Designing a nanobody against an arginine repressor

The target is the arginine repressor from Gammaproteobacteria: MTQAKLLAAFKALLKEERYGSQGEIVEALKQQGFSNVSQSKVSRMLSKHGAVRTRNAKQEMVYCLPAEISVPSAKAPLNQLVLDIQHNDVMVIIRTSPGAAQLIARLLDSVGKKEGVLGTIAGDDTIFIAPLKVSEIDFTLEKVKSLFEAHSVVPDNAE

The starting nanobody, numbered sequentially along its chain: QVQLQESGGGLVQAGGSLRLSCAASGNISSIRSMGWYRQAPGKEREFVAGIYKSTTYYADSVKGRFTISRDNAKNTVYLQMNSLKPEDTAVYYCAAFLRGTISSYWGQGTQVTVSS

In silico complex, binder last:
């Protein structure tokens, strides 16, 4: 099996949002004919491609790729992973639960320039977000905040 | 500590115009920017237009048709909506963004309905 075919199958499995353990991913790949795949190889592929665990529509913790996450219509566990959102008039800064920054940054990159996000840099628990233009920082911040809100009516004013 | 009151919504025929107003009161000296957002039934709230100092911003779907402006003496922001289309039908919300906090302040919304 070529490595390109393995990678494509791996990404397809993560799109299903059904696999909560590395062992489940290994077994699914073996059933597709990738008999040489190991848990250590799956672990490395998860890390290399920025895979994270998140809740699917059934509230199950599953592995997914950030570029393929759809924002849930109910209150998502993503808002529990964001601890703080601030800006310094130039960049938006998010503090996250340990290990969550790459997931959230991938989601933000999928938003793109149309929504005021030029790009992101993520560490383990911190994300820097460049707005498309500095003068748009408030609108960029509001878009970022809206990604972690429940899909519902406009919230009441914060106090 | 900012209160926002929208007005000017209503029913209009396609191709028509409306002007929305948003009057701000309370701690208005802290407002850095203001904007208009809209939410159609079953859809996410979306950005329409924003104003920061003298600079204005527009969603692609409304560029050339909508104009945001501000009357600082009245602490009021306007949205002039021209060439209205049925897809502009939504509840329109005014928002204010303050210096020194990430909290946003919202009005109660005003309904705009564009009939074909």
């Amino acid at each position: 099996m070529t490595q390109a075919k393995l990678l494509a199958a791996f990404k397809a499995l993560l799109k299903e949002e059904r696999y909560g353990s590395q062992g489940e991913i290994v077994e699914a790949l073996k059933q597709q004919g990738f008999s040489n795949v190991s848990q250590s190889k799956v672990s490395r592929m998860l890390s290399k491609h920025g895979a994270v665990r998140t809740r699917n529509a059934k509230q199950e913790m599953v592995y997914c790729l950030p570029a393929e996450i759809s924002v849930p219509s109910a209150k998502a566990p993503l808002n529990q992973l964001v601890l703080d959102i601030q800006h310094n008039d130039v960049m938006v800064i998010i503090r996250t639960s340990p290990g969550a920054a790459q997931l959230i940054a991938r989601l933000l990159d999928s938003v793109g320039k149309k929504e005021g996000v030029l790009g992101t840099i993520a560490g383990d628990d911190t994300i820097f977000i460049a707005p498309l233009k500095v003068s748009e920082i408030d609108f960029t911040l509001e878009k970022v905040k809206s990604l972690f809100e429940a899909h519902s009516v406009v919230p009441d004013n914060a106090e | 500590q900012v209160q926002l009151q929208e007005s000017g919504g209503g029913l209009v025929q396609a191709g028509g115009s409306l002007r929305l107003s948003c009057a701000a009161s309370g701690n208005i000296s802290s407002i850095r920017s203001m904007g208009w957002y809209r939410q159609a039934p079953g859809k996410e709230r979306e950005f329409v237009a924003g104003i920061y100092k003298s600079t204005t911003y527009y969603a692609d779907s409304v560029k050339g048709r909508f104009t945001i402006s501000r009357d600082n003496a009245k602490n009021t922001v306007y949205l002039q909506m021209n060439s209205l289309k049925p897809e502009d039908t939504a509840v329109y919300y005014c928002a204010a963004f303050l210096r020194g906090t990430i909290s946003s302040y919202w009005g109660q919304g005003t309904q705009v309905t564009v009939s074909s």

Every structure and outcome here is a computer prediction, with nothing measured in a lab.

Round 1. Is mutating the binder's G to F at position 50 and S to Q at position 104 likely to harm binding? Prediction: Yes, severely. G50 only grazes target F139, while S104 hydrogen-bonds to target E142. The mutant has no reliable placement, perhaps because larger side chains crowd these sites. The starting design remains the template, the best so far and the base for further mutations.

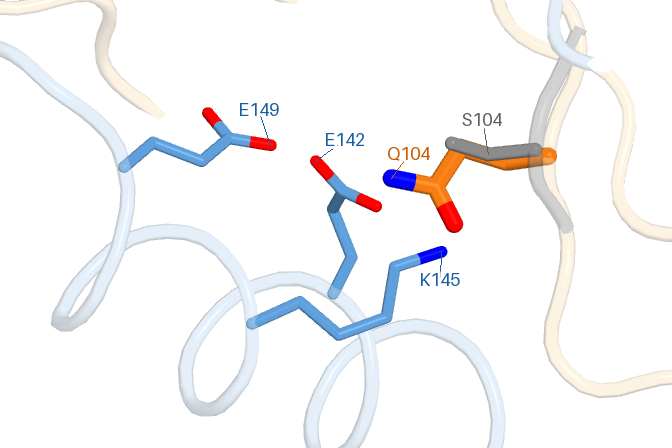
S to Q at position 104 near target E142, K145 and E149, with the old side chain gray, the new orange and target residues blue. Throughout, dashed lines are the polar contacts of just the one model drawn; some don't hold up in repeat predictions, and the text doesn't count them.

Round 2. What happens to binding with S to V at position 33 and Y to W at position 57? Prediction: It gets much weaker. S33 hydrogen-bonds to target D138, and Y57 to target S135 while resting on E136 and F139. Both hydroxyls disappear and no convincing complex forms, but neither mutation can be blamed alone.

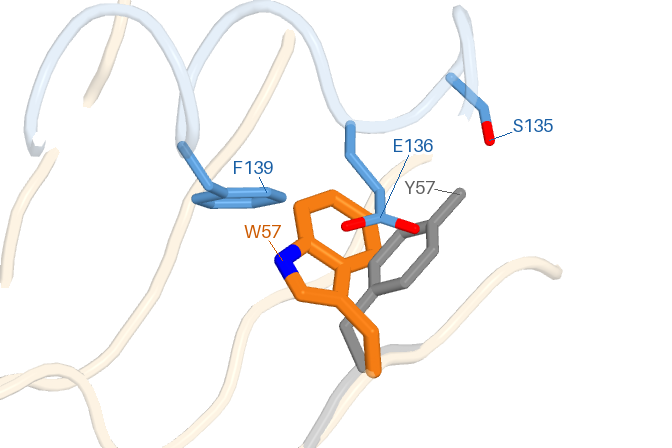
Y to W at position 57, near target S135, E136 and F139.

Round 3. Do Y to L at position 52 and S to G at position 104 help or harm binding? Prediction: They harm it greatly. The binder gives up a ring against target S135 and a hydroxyl bonded to target E142, and its placement becomes uncertain. Glycine may also loosen the CDR3 loop.

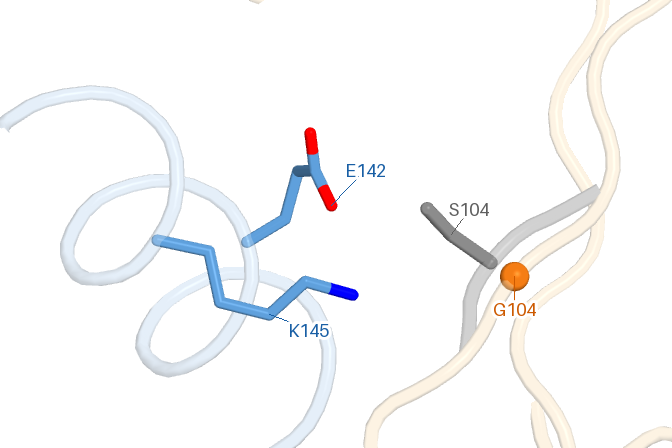
S to G at position 104, near target E142 and K145.

Round 4. Is I to K at position 51 likely to be harmful? Prediction: Yes, very. I51 hardly reaches target F139, so contacts do not explain why the binder no longer settles. A charge here may disturb the nanobody's own packing.

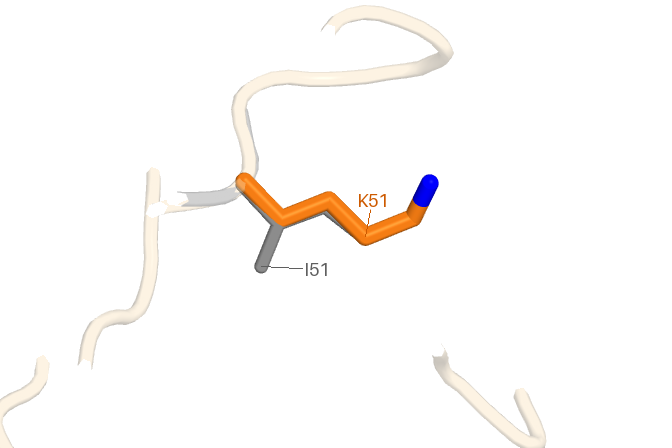
I to K at position 51, with no target residue close enough to draw.

Round 5. What happens if we go with I to L at position 102? Prediction: Binding weakens sharply. I102 lies against target Q86 and L141 and makes a backbone hydrogen bond to K145. Leucine is similarly greasy yet yields no dependable complex, suggesting that hydrophobicity alone is not enough here.

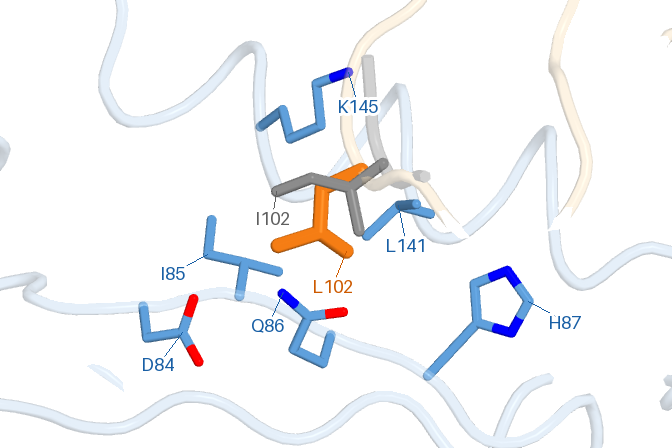
I to L at position 102, near target Q86, H87, L141 and K145.

Round 6. Does G to R at position 35 help or harm? Prediction: It harms binding badly. G35 just brushes target F139, and the mutant finds no clear position. Although this target surface is acidic, there is probably too little room for arginine.

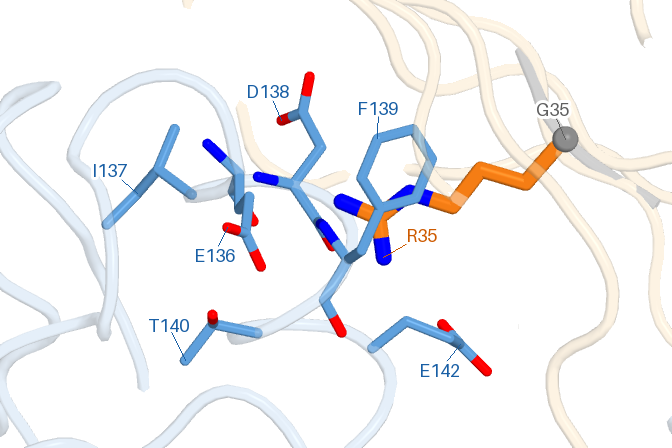
G to R at position 35, near target D138, F139 and E142.

Round 7. Are R to Y at position 32 and S to E at position 103 likely to hurt? Prediction: Yes, a great deal. R32 forms salt bridges with target D89 and D138 and hydrogen-bonds to H87, whereas S103 scarcely meets target K145 and A158. Removing a positive charge and adding a negative one plausibly explains the uncertain placement on this acidic site.

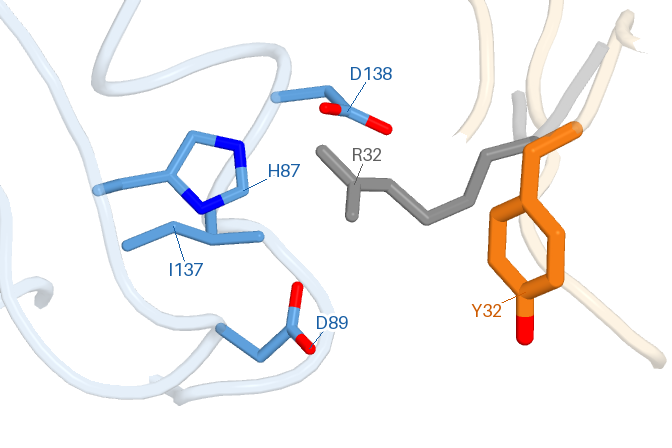
R to Y at position 32, near target H87, D89 and D138.

Round 8. What happens with S to E at position 54 and I to N at position 102? Prediction: Binding improves. N102 keeps the contacts with target Q86 and L141, adds H87, and trades the backbone bond to K145 for a hydrogen bond to the backbone of H87. Position 54 has no lasting contact before or after, so the new amide is the likelier cause, though it is not tested alone. Both mutations enter the template.

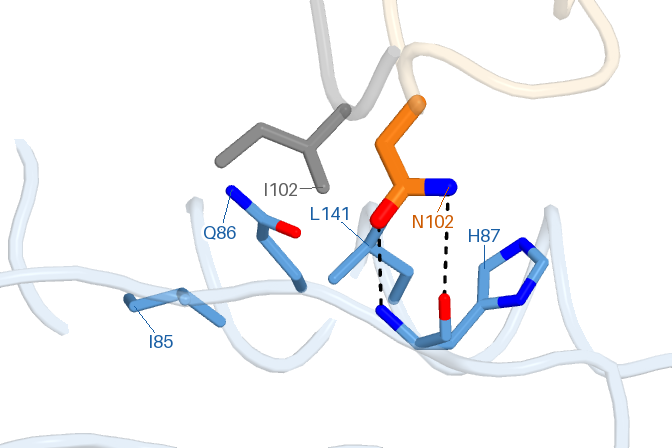
I to N at position 102, near target Q86, H87 and L141.

Round 9. Do Y to N at position 57 and S to H at position 104 help or harm? Prediction: They harm binding. In this template S104 has no consistent contact, while Y57 covers target S135, E136 and F139. The mutant cannot be placed reliably, leaving the cause unresolved.

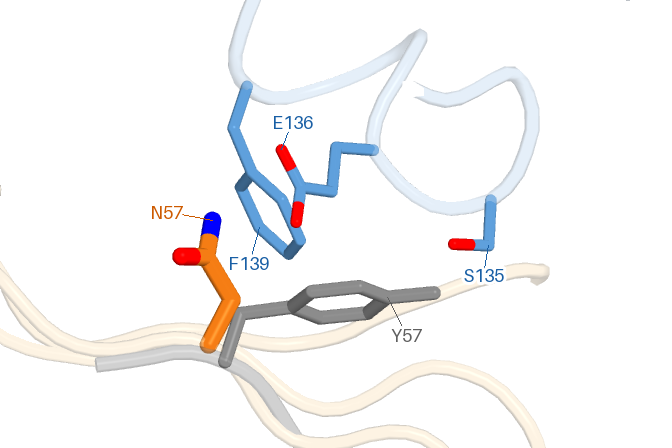
Y to N at position 57, near target S135, E136 and F139.

Round 10. Are S to D at position 33 and Y to W at position 105 likely to be harmful? Prediction: Yes, strongly. Y105 has no regular partner, but S33 hydrogen-bonds to target D138. Aspartate would put like charges together, which may be why no credible complex emerges.

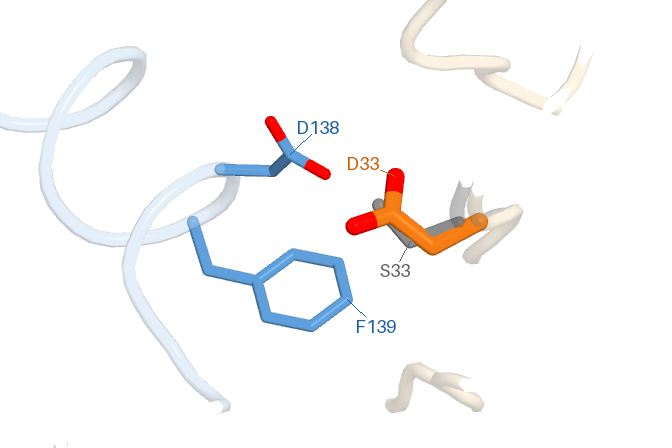
S to D at position 33, near target D138 and F139.

Round 11. What happens with Y to D at position 52 and Y to F at position 105? Prediction: Binding gets weaker. The ring against target S135 becomes an acid, possibly repelled by nearby target E136, while position 105 loses only a hydroxyl. The mutant's placement is too doubtful to confirm this.

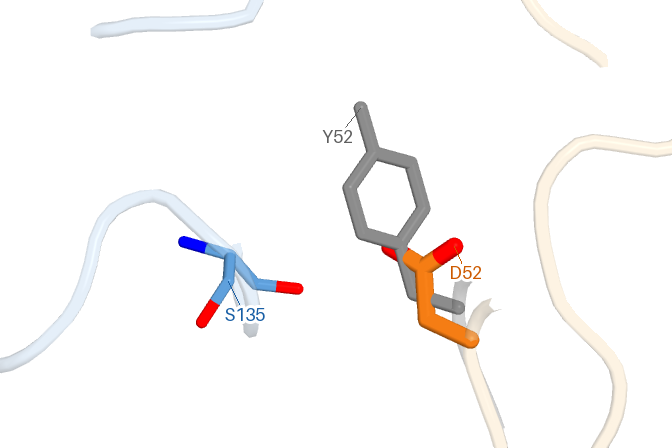
Y to D at position 52, near target S135.

Round 12. Do G to I at position 50 and Y to G at position 105 help or harm? Prediction: They harm binding. I50 presses against target D138 and F139, position 105 still lacks a partner, and the binder shifts, perhaps pushed by the added bulk. Its Y37 gains a hydrogen bond to target E142, and its Y52 reaches target F139. However, its F47 slides from target F139 to E142, R45 loses its salt bridge to target E142, and Y57 loses its bond to target S135.

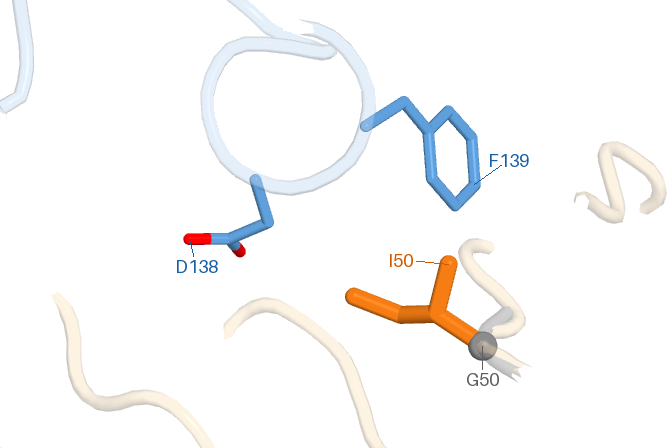
G to I at position 50, near target D138 and F139.

Round 13. Are Y to V at position 52 and Y to W at position 57 likely to hurt? Prediction: No, likely neutral. V52 only skims target S135 and F139. W57 preserves tyrosine's packing and moves its hydrogen bond from target S135 to E136, while binder S33 gains contact with target F139. Tolerance of tryptophan here hints that valine at 33 is the trouble in round 2. The template stays unchanged.

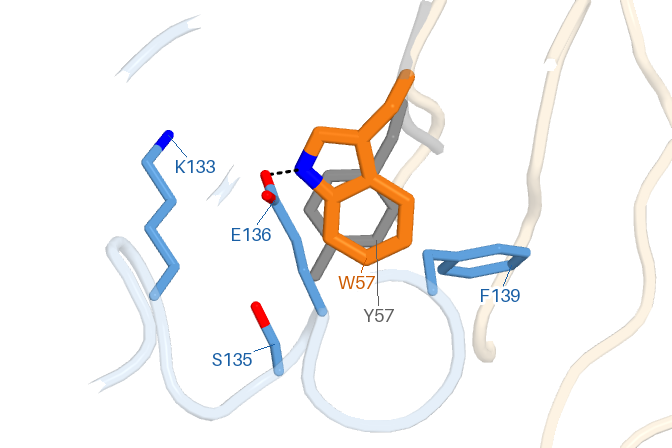
Y to W at position 57, near target K133, S135, E136 and F139.

Round 14. What happens with Y to P at position 57 and F to H at position 97? Prediction: Binding improves. P57 drops the hydrogen bond to target S135 but stays against E136 and F139. H97 retains target D138, F139 and E142, and its polar ring may suit those acids better. Binder S33, F47 and T55 gain contacts with target F139, K143 and E136, respectively. Both mutations join the template, their separate contributions unknown.

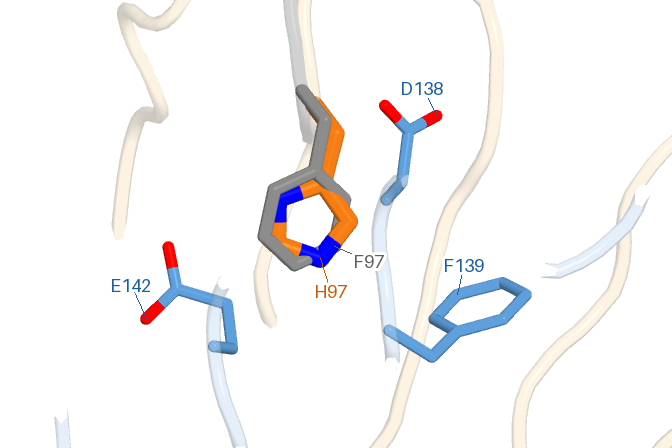
F to H at position 97, near target D138, F139 and E142.

Round 15. Do G to P at position 50 and T to I at position 55 help or harm? Prediction: They harm binding greatly. G50 lightly touches target F139, and T55 rests on target E136. No trustworthy complex remains: proline may distort the backbone, and isoleucine offers that acid no polar partner.

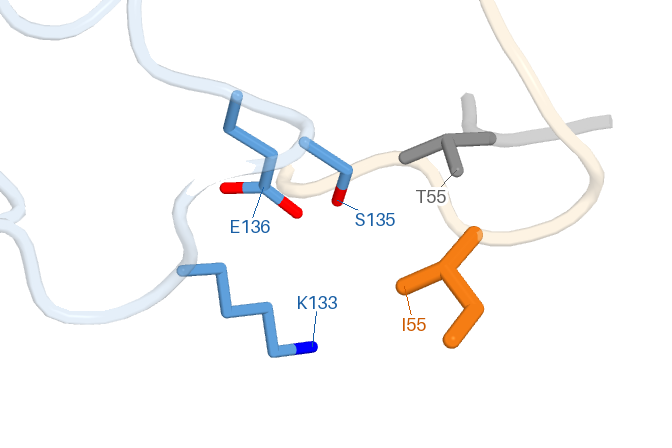
T to I at position 55, near target K133, S135 and E136.

Round 16. Is Y to N at position 52 likely to be harmful? Prediction: No, likely beneficial. Where tyrosine leans on target S135, asparagine hydrogen-bonds to its backbone. Binder E54 now touches target S135, and binder T55 hydrogen-bonds to target E136, suggesting that the small, neutral amide lets CDR2 sit closer. The mutation is kept.

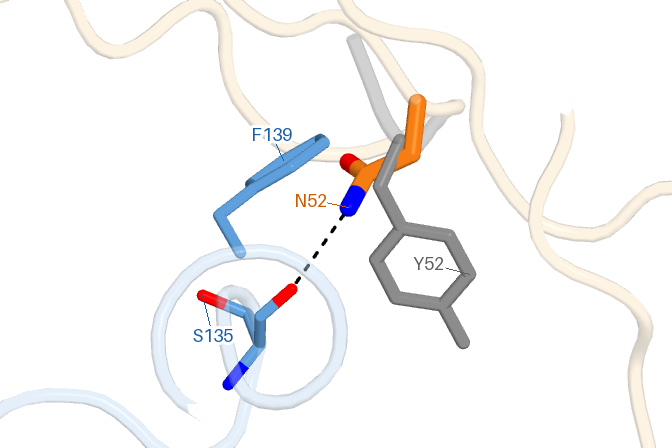
Y to N at position 52, near target S135 and F139.

The best design carries N52, E54, P57, H97 and N102. It is predicted to bind far better than the start, with moderate confidence in its interface: QVQLQESGGGLVQAGGSLRLSCAASGNISSIRSMGWYRQAPGKEREFVAGINKETTPYADSVKGRFTISRDNAKNTVYLQMNSLKPEDTAVYYCAAHLRGTNSSYWGQGTQVTVSS

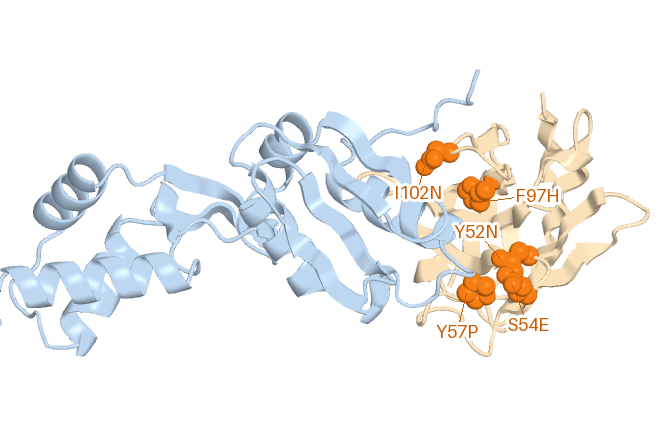
The final complex, with the target pale blue, the binder pale orange and mutated side chains as orange spheres.

The predictions favor a binder that meets this target's acids with positive or neutral polar groups. Binder R32 pairs with target D89 and D138, R45 with target E142 and E149, S33 with target D138, and T55 with target E136. Around target F139 and E142, the binder supplies rings at Y37, F47, P57, H97 and W106. Small amides that reach the target's backbone are favored at binder positions 52 and, less certainly, 102.

They disfavor arginine at binder position 35, lysine at 51 and leucine at 102. Paired mutations also suggest keeping G50 and R32, and avoiding acids at 33 and 52.